# Fitting a two-helix minibinder to a DUF2147 protein

The surface this binder covers is a patch of strands and a largely hydrophobic loop, flanked by arginines, on a DUF2147 domain-containing protein from Hymenobacter. All structures and binding effects described here are inferred by computation, not observed in experiments.

Target sequence: MPAPLGVWADAQGETQVEFYYCGEQLCGRIVGLKEPKDENGRPRQDVHNPDPQRRAQPCLGLVVLQHLRYNPAEGRWDEGEIYDPENGRTYSCYVRQLAADRLEVKGYIGFALVGRAQVWTRVR

Starting binder, 65 residues: MERKEILKKEKEELEKRLKIFIMKIGLKVKKEGNSENLEEINEKLFDISVFLFGIIDKIFEKLMQ

Modelled complex:
């Protein structure tokens, strides 16, 4: 099975994301945060969201990866989007499993050329 | 048309143009650059782009109040 199901931590250990099937696509939602509370002791909220009506929603449970489709030619989940709640921006992305416990996640602009890849590590 | 709606459309057009410019730089670096450092250069270009979009956000936030 090529899908990297389960829970993965980002490179900095700040966020844990659970990957799951959403139809034939791969989606990811936040299931853990290193700092789950803001400065006022409240659950961290999606305060930079471009839609003002969504800014009060919690970051925990937020779907941050969507539209990923398996590309057998490249051996990866491709043409996806990754949302960064720290700045409210969405980037194109691909996801490729490197090993049982290592996942390459690349966010990019336009083509995959201009982007930054990170290695996420399996939590469970 | 309200001033805020006009500013929102101008922000979106600026962001679109910046994205296109960044992609053109990335393609030029790929065609003419040193292959040894290509990945690092494109990562820095991405990081610069994220920074620039952040500045645009702050500018338009102040303009919109």
């Amino acid at each position: 099975m090529p899908a990297p199901l389960g829970v993965w931590a980002d490179a900095q250990g700040e966020t844990q994301v659970e990957f799951y099937y959403c139809g034939e696509q791969l989606c990811g939602r936040i299931v853990g945060l290193k700092e789950p509370k803001d400065e006022n002791g409240r659950p961290r909220q999606d305060v930079h969201n471009p839609d003002p009506q969504r800014r009060a929603q919690p970051c925990l449970g937020l779907v941050v990866l969507q539209h990923l489709r398996y590309n057998p030619a490249e051996g990866r989940w491709d043409e996806g989007e990754i949302y960064d709640p720290e700045n409210g921006r969405t980037y194109s992305c691909y996801v490729r499993q490197l090993a049982a416990d290592r996942l390459e996640v690349k966010g990019y602009i336009g083509f995959a050329l201009v982007g930054r890849a990170q290695v996420w590590t399996r939590v469970r | 048309m309200e001033r805020k709606e006009i500013l929102k459309k101008e922000k979106e057009e600026l962001e679109k143009r910046l994205k296109i410019f960044i992609m053109k730089i990335g393609l030029k670096v790929k065609k003419e650059g040193n292959s040894e450092n290509l990945e690092e250069i494109n990562e820095k270009l991405f990081d610069i782009s994220v920074f620039l979009f952040g500045i645009i956000d702050k500018i338009f936030e102040k303009l919109m109040q």

The target's strands contribute Arg89, Tyr91, Gly107, Tyr108, Arg116 and Ala117, and its loop presents Ile109, Gly110, Phe111, Leu113, Val114 and Gly115. The binder's first helix lies along the loop, while its second meets both loop and strands. Each step applies one or two swaps to the baseline, the best design so far. Every swap is in the binder, and residue numbers above 65 always belong to the target.

## Between the strands and the loop

Step 1 changes Phe46 to Leu and Asp57 to Glu. Predicted binding is greatly reduced. In the baseline, Phe46 nestles among the target's Tyr91, Gly107 to Ile109 and Val114 to Arg116, while Asp57 forms a salt bridge with Arg89. Leucine offers less surface than a ring, and glutamate holds its charge farther out. Either could matter, but the variant cannot be placed reliably on the target.

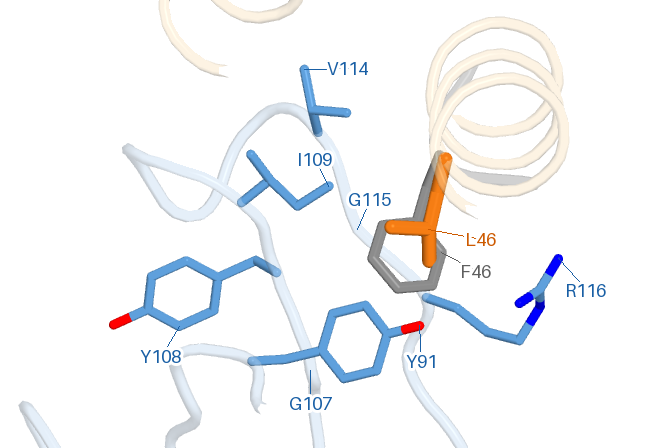
Phe46 to Leu near target Tyr91, Ile109 and Val114, with the old side chain gray, the new one orange and target residues blue. Dashes in these pictures mark polar contacts in a single prediction; the text follows the consensus of the predictions, so the two can differ.

## Around the target's Leu113 and Val114

Step 2 swaps Gly26 to Ala, and predicted binding is essentially unchanged. Glycine only grazes Leu113 and Val114, whereas the added methyl rests against Leu113. Elsewhere, binder Met23 gains Val114 and Phe53 gains Ile109, but Leu45 loses Val114. The rearrangement brings no clear benefit, so glycine stays.

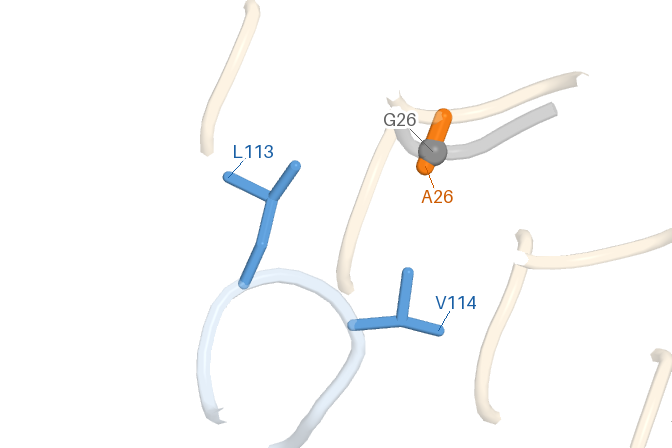
Gly26 to Ala beside target Leu113 and Val114.

Step 3 takes Asn42 to Tyr. The modelled interaction is about as strong as before. Asparagine touches Leu113, and the larger ring reaches Val114 as well. Wider contact alone does not displace the baseline.

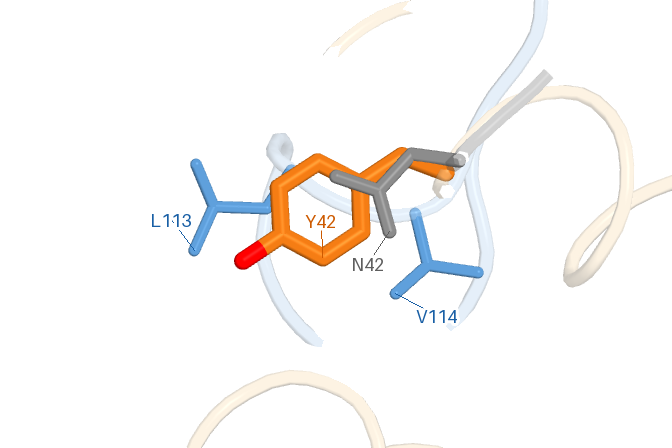
Asn42 to Tyr beside target Leu113 and Val114.

Step 4 combines Lys11 to Ala with Asn42 to Ser, and predicted affinity decreases. Lys11 sits near the like charge of Arg89, so removing it might ease repulsion, while serine has less reach toward Leu113 than asparagine. With the variant's placement uncertain, contacts cannot explain the decline.

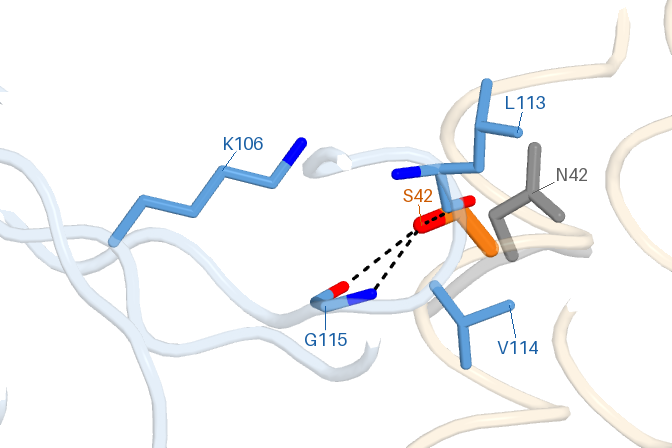
Asn42 to Ser near target Lys106, Leu113, Val114 and Gly115.

## Along both sides of the loop

In step 5, Leu45 goes to Tyr and Phe46 to Trp. The pair underperforms in silico. Leu45 originally leans on Val114, next to the site that Phe46 fills. Enlarging both neighbours may crowd the interface, although no dependable arrangement emerges to confirm this. The starting design remains the baseline.

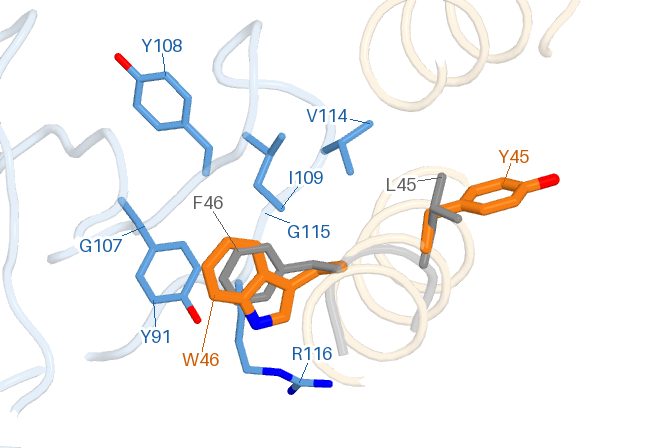
Leu45 to Tyr and Phe46 to Trp near target Tyr91, Ile109, Val114 and Arg116.

Step 6 changes Lys19 to Ile and Ser49 to Gln. Predicted affinity increases, and both swaps enter the baseline. Lysine touches Ile109, whereas isoleucine spreads across Ile109, Gly110 and Phe111, a nonpolar stretch suited to a hydrocarbon side chain. Serine scarcely reaches Ile109, but the longer glutamine lies against it and hydrogen bonds to its backbone. Even a greasy loop has polar backbone groups to satisfy.

Binder Phe53 also gains Ile109, while Glu15 loses its salt bridge to Arg89, Met23 leaves Gly110 and Lys30 leaves Leu113. The new contacts apparently outweigh these losses, though the credit cannot be divided between the swaps.

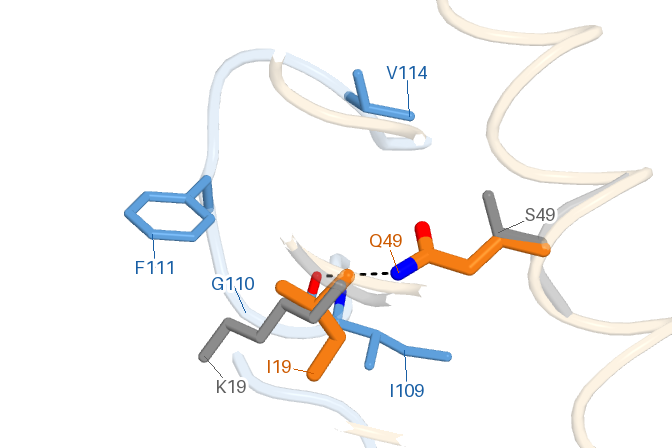
Lys19 to Ile and Ser49 to Gln near target Ile109, Gly110, Phe111 and Val114, with the old binder superimposed on the new pose.

## The surface near the target's Tyr91 and Ile109

Step 7 swaps Phe46 to Gln, and the modelled interaction gets much weaker. Glutamine hydrogen bonds to the backbone of Gly107 and Arg116 and still touches Gly115, but gives up the ring's packing with Tyr91, Tyr108, Ile109 and Val114. This lone swap suggests that hydrogen bonds cannot repay the loss of broad nonpolar contact here.

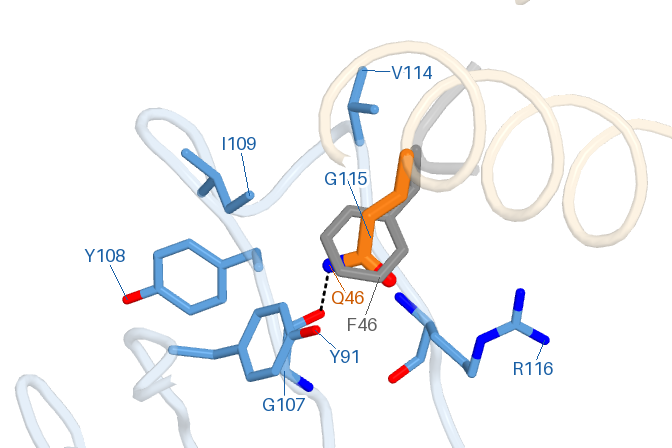
Phe46 to Gln among target Tyr91, Gly107, Ile109, Gly115 and Arg116.

Step 8 pairs Gln49 to Tyr with Gly54 to Met. The result is far inferior by the score. Tyrosine meets Tyr91 and Ile109 but lacks glutamine's backbone hydrogen bond. Gly54 skims Arg89, and methionine finds no lasting partner. Binder Ile19 also loses Ile109, Gly110 and Phe111, although Met23 gains Ile109 and Val114, and Asn42 gains Leu113. A disturbed fit along the loop is a plausible cause.

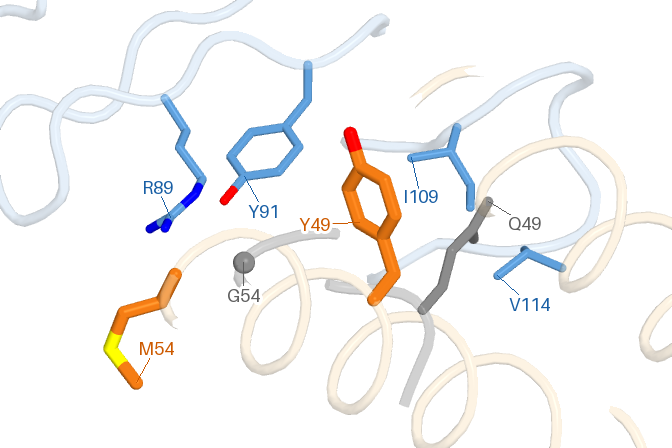
Gln49 to Tyr and Gly54 to Met near target Arg89, Tyr91, Ile109 and Val114.

Step 9 takes Asn42 to Gln and Gln49 to Arg, and predicted affinity decreases sharply. In this baseline both positions hydrogen bond to the target's backbone, Asn42 at Leu113 and Gln49 at Ile109. Longer side chains may spoil that geometry, and arginine brings positive charge toward a surface already bearing Arg89. These remain guesses, since the variant has no trustworthy bound structure. The step 6 design stays the baseline.

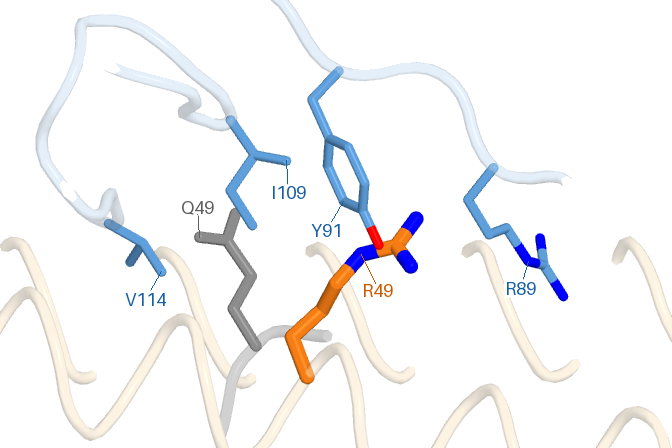
Gln49 to Arg near target Arg89, Tyr91, Ile109 and Val114.

## The loop from the target's Phe111 to Gly115

Step 10 changes Ile22 to Leu and Glu39 to Trp. Predicted binding is reduced. Isoleucine sits against Val114, but its differently branched isomer only brushes it. Glu39 lies just within reach of Ala117, and tryptophan makes no consistent contact. Although binder Asn42 gains packing with Leu113, the looser fit at Val114 or the unused ring may cost more.

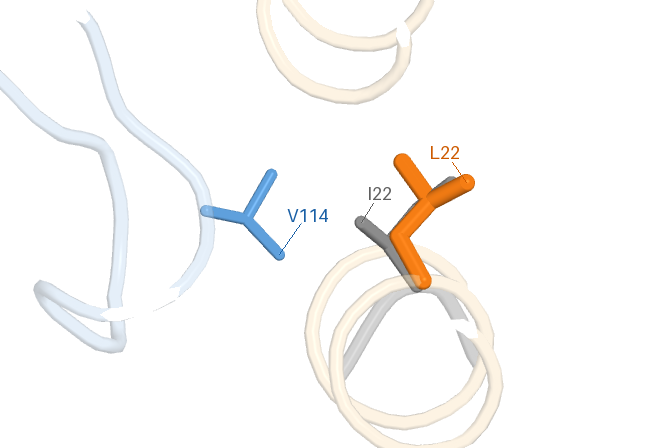
Ile22 to Leu beside target Val114.

Step 11 brings Met23 to Tyr and Leu45 to Ile. This design outperforms the baseline in silico and replaces it. Methionine contacts Phe111, while tyrosine spans Phe111 and Leu113, offering a flat ring to these hydrophobic side chains. Position 45 keeps its contact with Val114. The visible gain is at Tyr23, but neither swap is tested alone.

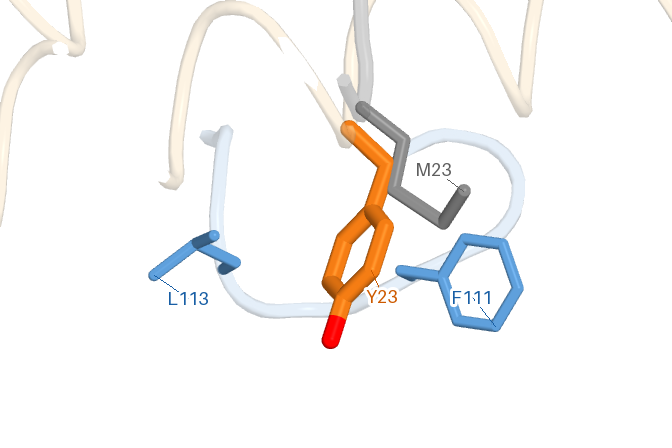
Met23 to Tyr beside target Phe111 and Leu113.

In step 12, Asn42 goes to Ile and Phe46 to Met, and the modelled interaction gets weaker. Asn42 by now only skirts Leu113, Val114 and Gly115; isoleucine settles against Val114, and binder Lys30 regains Leu113. Methionine keeps Tyr91, Tyr108, Ile109 and Gly115 but loses Val114 and Arg116. A flexible chain probably fills this site less well than the ring, though Ile42 may share the blame.

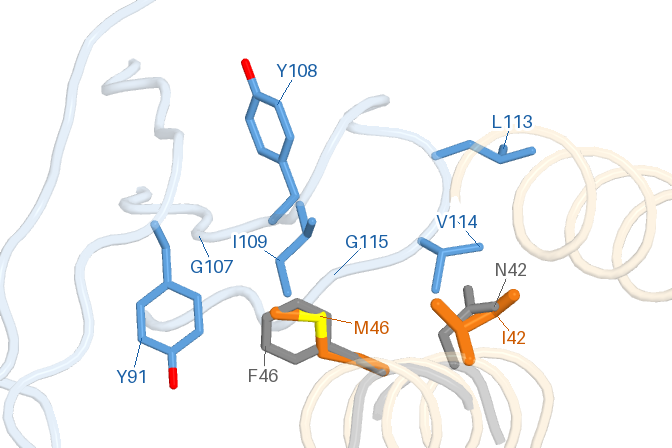
Asn42 to Ile and Phe46 to Met near target Tyr91, Ile109, Val114 and Gly115.

## The rim of the interface and beyond

Step 13 swaps Lys30 to Glu, leaving predicted binding about level. Both side chains merely graze Leu113, which is uncharged, so reversing the charge probably has little to act on. Lysine stays.

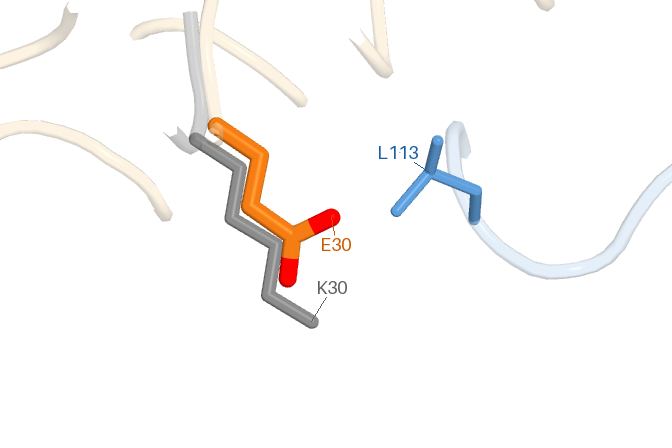
Lys30 to Glu near target Leu113.

Step 14 tries Gly26 to Ala on the present baseline. Predicted affinity hardly moves. As before, the methyl turns a glancing approach into packing with Leu113, but this small addition seems to count for little in either background, and it is not kept.

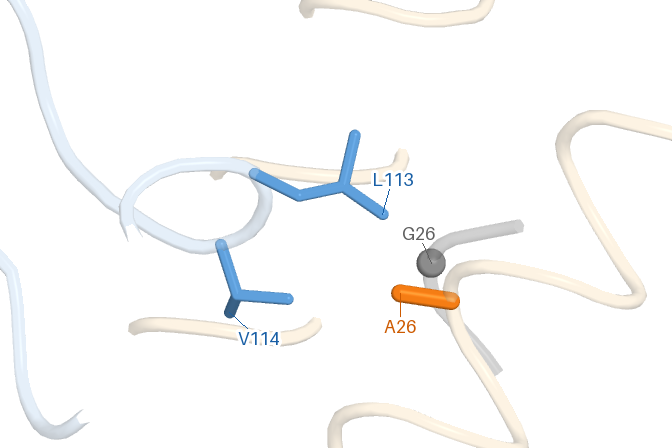
Gly26 to Ala beside target Leu113 and Val114.

Step 15 changes Met64 to Glu, and the designs are comparable by the score. Near the end of the second helix, neither side chain engages the target steadily, which likely explains the indifference. Methionine remains.

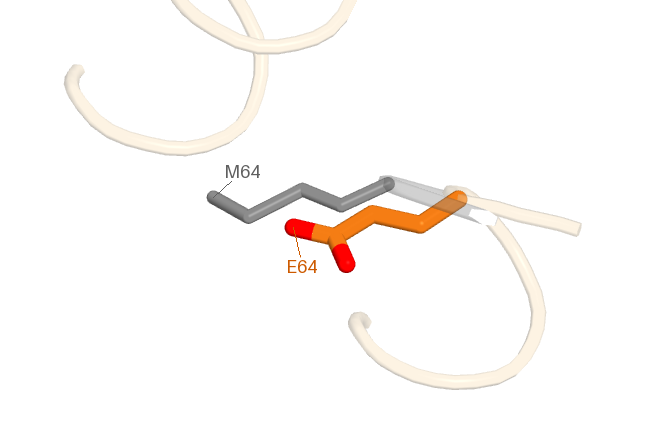
Met64 to Glu, with no target residue close enough to be drawn.

Step 16 takes Asn42 to Leu. Predicted binding is improved, and the swap is kept. Both residues make only light contact with Leu113, Val114 and Gly115, and binder Val50 loses Tyr91, so the contacts do not explain the gain. Leucine favors helices more than asparagine does and suits nonpolar surroundings, which may help. Size or hydrophobicity alone is no rule here, since tyrosine made no clear difference on the starting design.

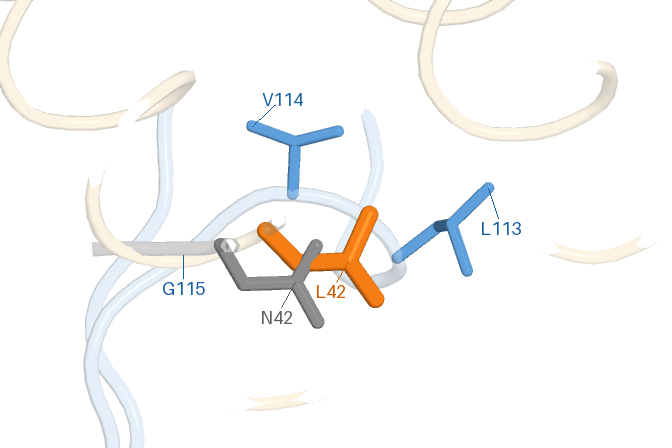
Asn42 to Leu near target Leu113, Val114 and Gly115.

## The whole interface

The step 16 design is the best overall. It carries Lys19 to Ile, Met23 to Tyr, Asn42 to Leu, Leu45 to Ile and Ser49 to Gln. It is far superior to the start by the score, and its interface is predicted with confidence.

Final binder: MERKEILKKEKEELEKRLIIFIYKIGLKVKKEGNSENLEEILEKIFDIQVFLFGIIDKIFEKLMQ

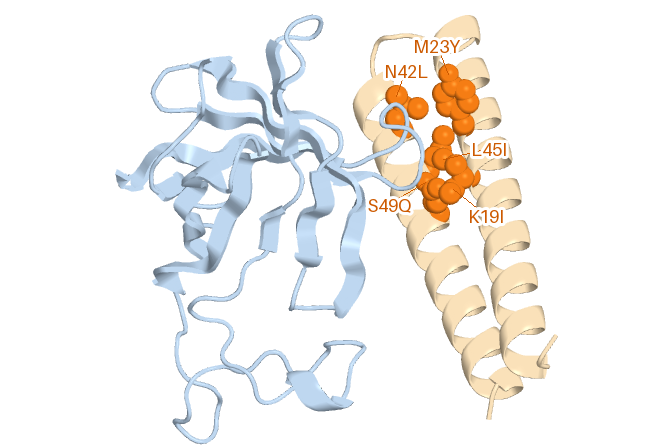
The final complex, with the target pale blue, the binder pale orange and side chains that differ from the start as orange spheres.

The predictions favor a hydrophobic cover for the target's loop. Binder Ile19 lies over Ile109 to Phe111, Tyr23 spans Phe111 and Leu113, Leu27 meets Leu113, Ile22 and Ile45 flank Val114, and Phe53 adds to the contact with Ile109. Leucine is favored at binder position 42, on the edge of this patch.

At the centre, they favor phenylalanine at binder position 46, between the target's Tyr91 and its loop, and glutamine at 49, reaching the backbone of Ile109. Acidic side chains complement the flanking arginines, with binder Glu43 and Asp47 pairing with Arg116 and Asp57 with Arg89, although their contributions are never isolated.

The predictions argue against replacing Phe46, most directly with polar glutamine; leucine, methionine and tryptophan also underperform there, each alongside another swap. With the same caveat, they discourage tyrosine or arginine at binder position 49 and large side chains at 39 or 54, where the added bulk finds no partner on the target.